Scientist: How does a nanobody hold a surface where small side chains and exposed backbone lie among histidines and charges of both signs? That is the problem at this site on bacterial 6-carboxy-5,6,7,8-tetrahydropterin synthase.

The target sequence is MYSLRVEAEFAAAHSLTHFHGKCERLHGHNYRVRAWARGSSLGEGGMLLDFGILKSALREVVGIFDHSYLNDESAFAGDPSAERIARLVFERLEAKLSEAGADSSLLNAVEVYETPTSMARWERDGSALR

The starting nanobody is QVQLVESGGGLVQAGGSLRLSCAASGRTSSIFVSGWFRQAPGKEREFVAVVLVGNGKTDYAHSVKGRFTISRDNAKNTVYLQMNSLKPEDTAVYYCAVLLRLGEWEFEDYWGQGTQVTVSS

Co-folded model of the target and the binder:
Amino acid sequence: MYSLRVEAEFAAAHSLTHFHGKCERLHGHNYRVRAWARGSSLGEGGMLLDFGILKSALREVVGIFDHSYLNDESAFAGDPSAERIARLVFERLEAKLSEAGADSSLLNAVEVYETPTSMARWERDGSALR
Amino acid sequence: QVQLVESGGGLVQAGGSLRLSCAASGRTSSIFVSGWFRQAPGKEREFVAVVLVGNGKTDYAHSVKGRFTISRDNAKNTVYLQMNSLKPEDTAVYYCAVLLRLGEWEFEDYWGQGTQVTVSS
Repeated sequence: MYSLRVEAEFAAAHSLTHFHGKCERLHGHNYRVRAWARGSSLGEGGMLLDFGILKSALREVVGIFDHSYLNDESAFAGDPSAERIARLVFERLEAKLSEAGADSSLLNAVEVYETPTSMARWERDGSALR
Repeated sequence: QVQLVESGGGLVQAGGSLRLSCAASGRTSSIFVSGWFRQAPGKEREFVAVVLVGNGKTDYAHSVKGRFTISRDNAKNTVYLQMNSLKPEDTAVYYCAVLLRLGEWEFEDYWGQGTQVTVSS
């Protein structure tokens, strides 16, 4: 199996709205987002997937969140946790790759880092590996 | 460290207008976000509006969209909330807040003391 990774960053703010008995806090992170493609068959130029296409798509998807207040993003259906960001980015990246004519089924996972040591991952079902 | 001083609260009749101000002092060059939150008696504090310093992007709570406008004077490190078409439901203590970006992995929020807004019908 071949694996590719590209990375993009964005900075955003959010608030905590669910802590009972404590005043709401305003939080922010420099998010680091990694997208993984995986597969066993190489195409043109010996590439599983063009790095430029994957990275451009990832930058476009996360760029919507850059310098924004994430709580107003309705697609989260709640507080914008790293887990929810990872899933939303995966879904949007899948669509963006398909629009670019790439094989979006090669998208394997999205990882979102809030700190160097705190990461959330959304990944394709293991039975769908290619 | 940042200190926030709010002003402009008061009593106003429904349909009226108020302008809140929040002047920031201290480490103001690190401010990433400025915003307004409010807390009505017996309720949790809720989001009202924010402005992102770097790109000027704004966001508003649905309940105030079209009636309230947030703006920032970068030279004075002051954020404003223009509140028009006020309703009794807007009655609350309004808090100014800022979020500082102190390093790649370090953010801190600072809050003002609050200013009372009372909208009578």

Colleague: It has to match both shape and charge. All structures and binding effects here are computed, not measured. Numbering runs sequentially along each chain, with no antibody scheme. Mutations are always in the binder and are made on the template, the best design so far.

Scientist: What does F32->L + L99->K + E104->D do?

Colleague: It is predicted to bind much more weakly. In the template, binder F32 in CDR1 rests on target A11, A12 and H67. In CDR3, L99 meets target A13, L26 and H27, and E104 pairs with target R32. The mutant has no reliable placement, so the cause is uncertain, though burying a lysine could be costly.

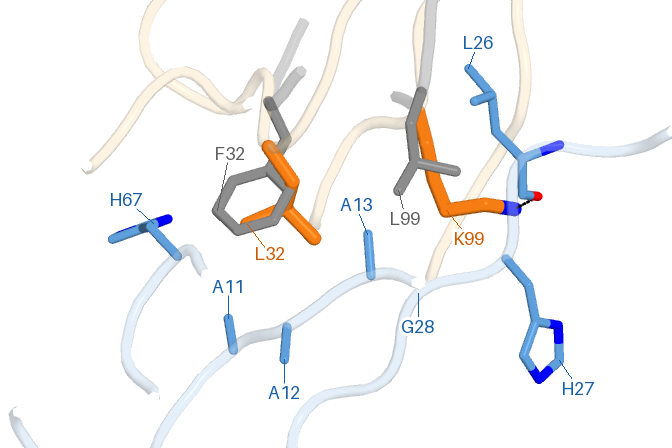
L99->K and F32->L near target A11, A12, A13, L26, H27 and H67, with old side chains gray, new ones orange and target residues blue. The close-ups each come from a single predicted structure, whose polar contacts are dashed; the discussion ignores those that don't recur across predictions.

Scientist: And G54->K + K57->R + E104->K?

Colleague: This design is predicted to bind more tightly and becomes the template. Reversing the charge at 104 trades a salt bridge with target R32 for one with E9, leaving a like charge nearby either way. In CDR2, K54 leans on target H67, which glycine only grazed, and R57 adds hydrogen bonds to the backbone of target I64 and D66. Any of these could help.

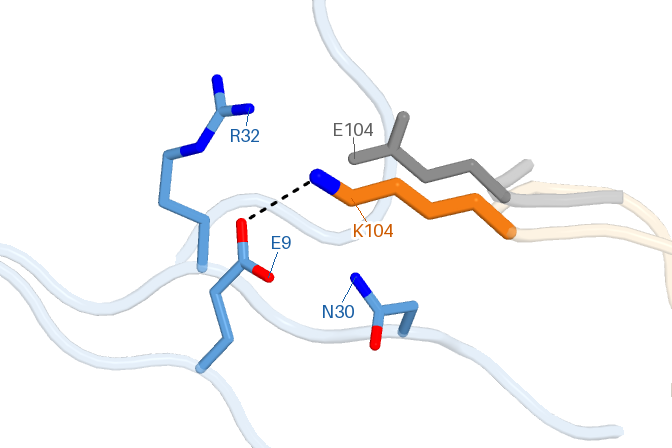
E104->K with target E9, N30 and R32.

Scientist: What about F32->Y + F107->Y + D109->L?

Colleague: Together they are predicted to diminish binding sharply, and no dependable complex emerges. Both rings gain hydroxyls that may be hard to accommodate. Leucine also cannot reproduce the salt bridge from binder D109 to target R25, or its side-chain hydrogen bond to the L26 backbone.

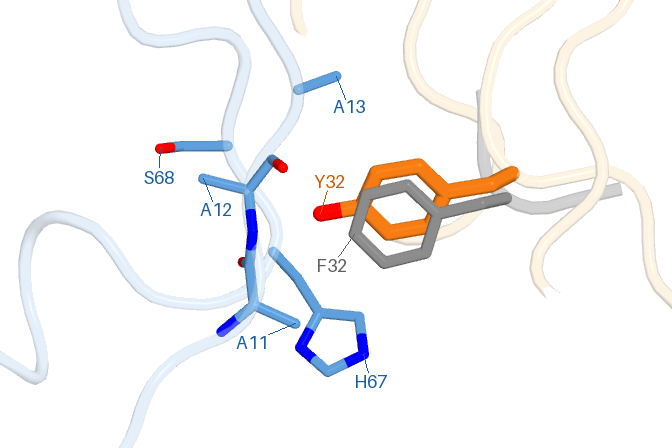
F32->Y with target A11, A12, A13, H67 and S68.

Scientist: How does R57->Y + F107->K fare?

Colleague: It is predicted to bind far more weakly, again without a trustworthy pose. Binder F107, in CDR3, lay against target G28 and H29, where a flat ring plausibly fits better than a charged chain. Losing the backbone bonds of binder R57 may also matter.

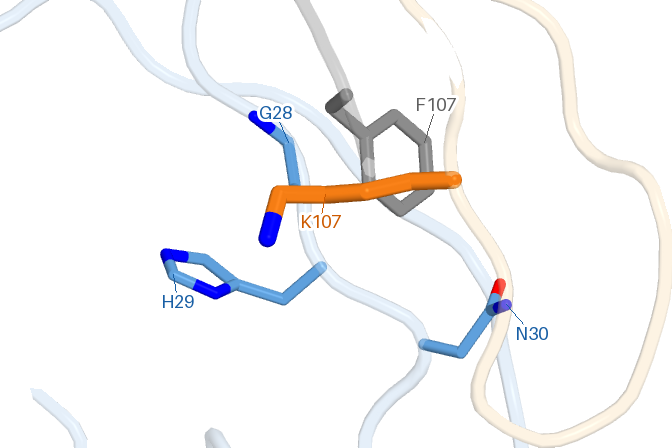
F107->K with target G28, H29 and N30.

Scientist: And N55->T + R57->S + F107->S?

Colleague: These are predicted to diminish binding greatly. The docking is too uncertain to read, but the mutations remove the ring at 107, shorten residue 57 and replace the amide through which binder N55 bonded to the backbone of target H67.

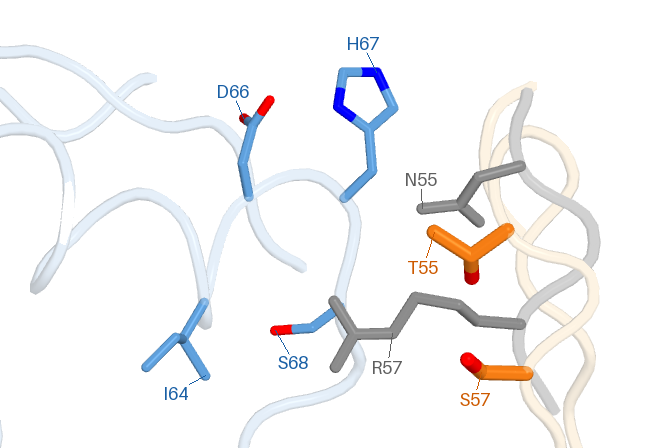
R57->S and N55->T with target I64, D66, H67 and S68.

Scientist: What comes of L52->F + V53->P?

Colleague: This CDR2 pair is predicted to boost binding, and both carry forward. F52 keeps leucine's contacts with target H67 and S68 and extends to A13, which binder L99 lets go. Framework F37 now meets target L26. P53 makes no lasting contact, though it might stiffen the loop.

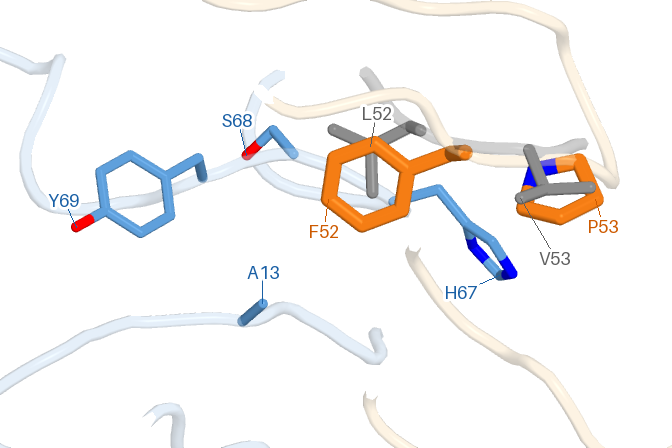
L52->F and V53->P with target A13, H67, S68 and Y69.

Scientist: What happens with V33->A + D59->S?

Colleague: The design is predicted to bind more tightly and is the new template. Binder D59, in CDR2, sat near another negative charge, target D72. Serine hydrogen bonds to D72 instead and stays against Y69, so relief of repulsion is a plausible reason. Binder residue 33 goes from grazing the target to no stable contact, and its share is unknown.

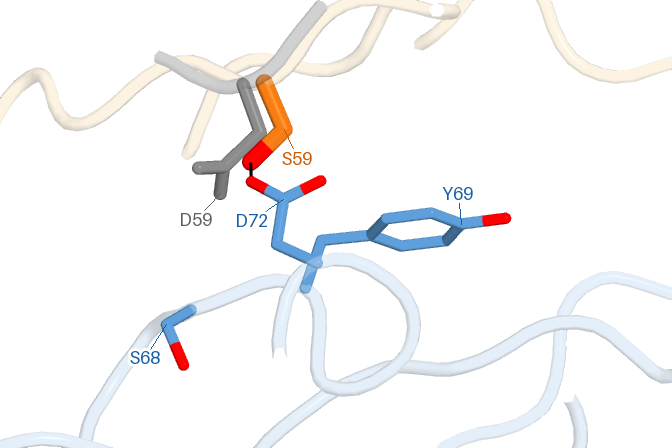
D59->S with target S68, Y69 and D72.

Scientist: And F32->Y + W105->M?

Colleague: It is predicted to bind much more weakly, although Y32 gains hydrogen bonds to the backbone of target A11 and A12. In CDR3, methionine keeps tryptophan's contacts with target E114, T115 and P116 but loses R32, and binder K104 loses its bridge to target E9. The new bonds apparently fail to compensate.

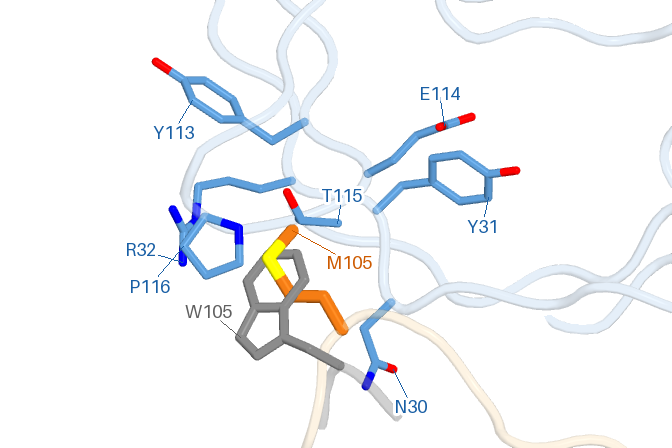
W105->M with target N30, R32, Y113, E114, T115 and P116.

Scientist: What does F32->Y + F52->R + L99->V give?

Colleague: The combination is predicted to diminish binding severely. Y32 and R52 both form hydrogen bonds, but R52 retains only target H67, giving up A13, S68 and Y69. The shorter V99 reaches only target L26, and binder D109 detaches from that residue. Added polar bonds seem a poor exchange for the lost packing.

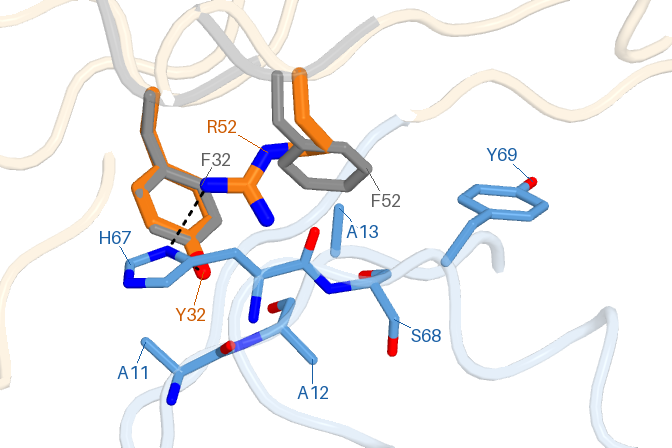
F32->Y and F52->R with target A11, A12, A13, H67, S68 and Y69.

Scientist: How about F52->S + K54->T + W105->I?

Colleague: This one is predicted to bind far more weakly. T54 still meets target H67, but S52 only brushes it, and I105 keeps just P116 from the patch tryptophan covered. Binder N55 loses its backbone bond and K104 its salt bridge. Shrinking both aromatics probably leaves too much surface uncovered.

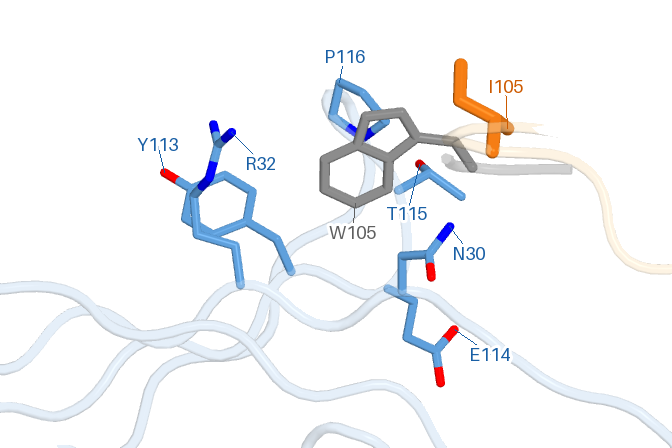
W105->I with target N30, R32, Y113, E114, T115 and P116.

Scientist: And K54->E + W105->F?

Colleague: They are predicted to diminish binding. E54 gains a hydrogen bond to target H67, while binder N55 and S59 lose theirs to H67 and D72. F105 covers target T115 and P116 but misses N30, R32 and E114, suggesting that size matters here as well as aromaticity.

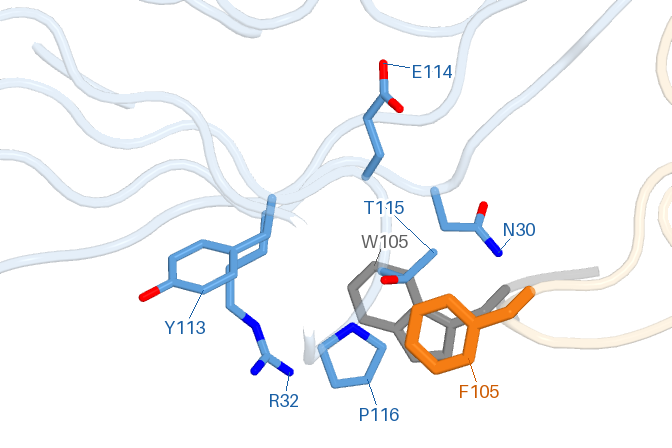
W105->F with target N30, R32, Y113, E114, T115 and P116.

Scientist: What is the result of F32->W + F107->L?

Colleague: It is predicted to bind much more weakly. W32 keeps phenylalanine's partners and adds target A13. L107 holds target G28 and H29 but loses N30, and binder D109 drops its bond to the L26 backbone. Crowding at 32 is possible, but these modest changes do not explain so large a decline.

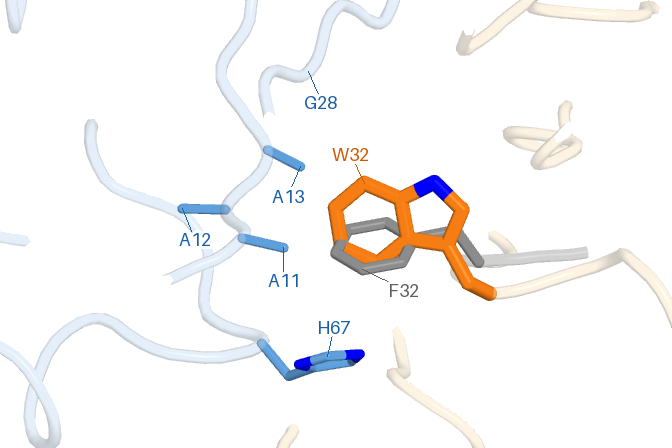
F32->W with target A11, A12, A13, G28 and H67.

Scientist: What about F52->L + R57->K + L99->N?

Colleague: It is predicted to bind about as tightly as the template, which stays. L52 gives up target A13 and Y69, and K57 rests on S68 without arginine's backbone bonds. N99 covers less than leucine but hydrogen bonds to the backbone of target L26. Losses and gains may cancel, and none of the three replaced residues looks indispensable.

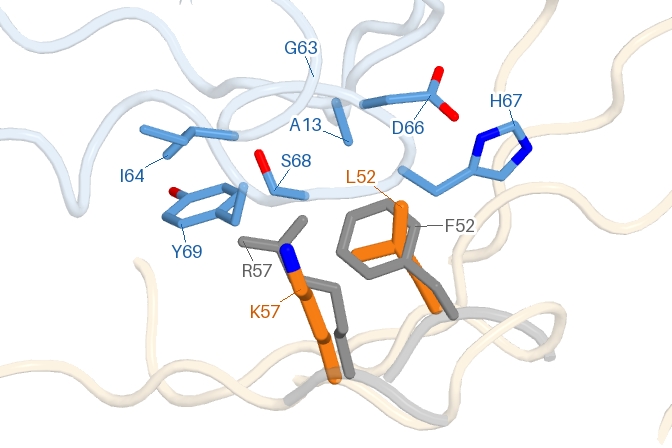
F52->L and R57->K with target A13, I64, D66, H67, S68 and Y69.

Scientist: And S59->A + V98->I + F107->I?

Colleague: That set is predicted to diminish binding. A59 stays on target Y69 but has no hydroxyl for D72. I107 loses target N30, as leucine did, and binder I98 makes no persistent contact. The missing hydroxyl and ring are both plausible causes.

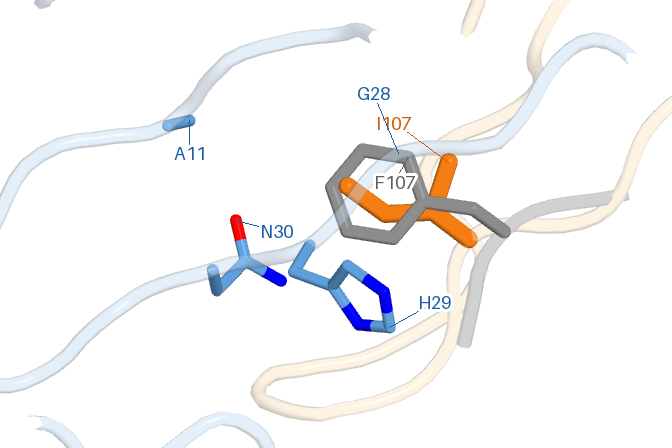
F107->I with target A11, G28, H29 and N30.

Scientist: What does R57->I + S59->D do?

Colleague: It is predicted to bind more weakly. Isoleucine's side chain cannot hydrogen bond to the backbone of target I64 and D66, and binder N55 loses its bond to H67. D59 puts a negative charge back beside target D72, consistent with the earlier suspicion of repulsion.

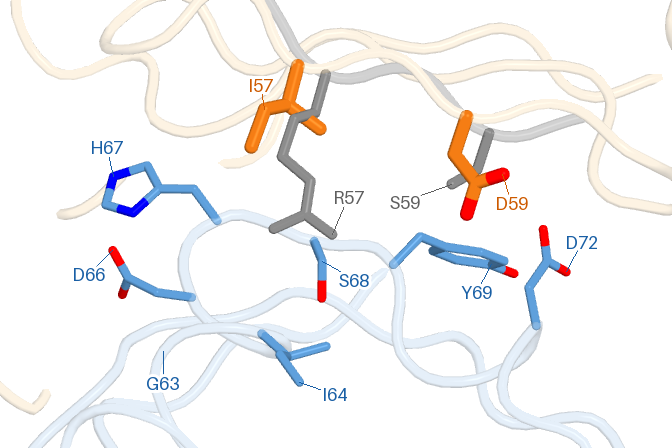
R57->I and S59->D with target I64, D66, H67, S68, Y69 and D72.

Scientist: Which design is best overall?

Colleague: The one carrying V33->A + L52->F + V53->P + G54->K + K57->R + D59->S + E104->K. It is predicted to bind much more tightly than the start, with a confidently modelled interface.

Its sequence is QVQLVESGGGLVQAGGSLRLSCAASGRTSSIFASGWFRQAPGKEREFVAVVFPKNGRTSYAHSVKGRFTISRDNAKNTVYLQMNSLKPEDTAVYYCAVLLRLGKWEFEDYWGQGTQVTVSS

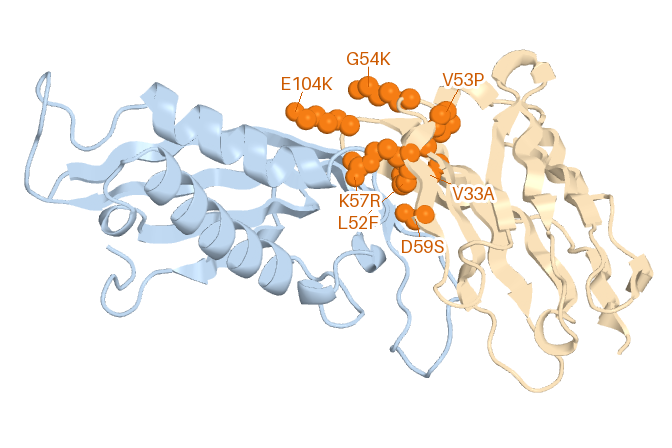
The final complex, with the target pale blue, the binder pale orange and side chains that differ from the start as orange spheres.

Scientist: So what does this target want from a binder?

Colleague: The predictions favor aromatic cover: binder F32 on target A11, A12 and H67, F107 along G28 to N30, and W105 across R32 and E114 to P116. Every design replacing one of these is predicted to bind more weakly, though each also carries other mutations. Position 52 suits phenylalanine or leucine, and 99 accepts leucine or, in one combination, asparagine. Framework F37, F47 and W111 add contact with target L26, Y69 and R25.

Around these, the predictions favor matched polar groups in the binder: N55 and a long basic residue at 57 toward target I64 to S68, K54 against H67, a small hydroxyl at 59 facing D72, K104 toward E9 and D109 toward R25. They disfavor an acid beside target D72, smaller side chains at 105 or 107, and giving up broad packing for extra hydrogen bonds.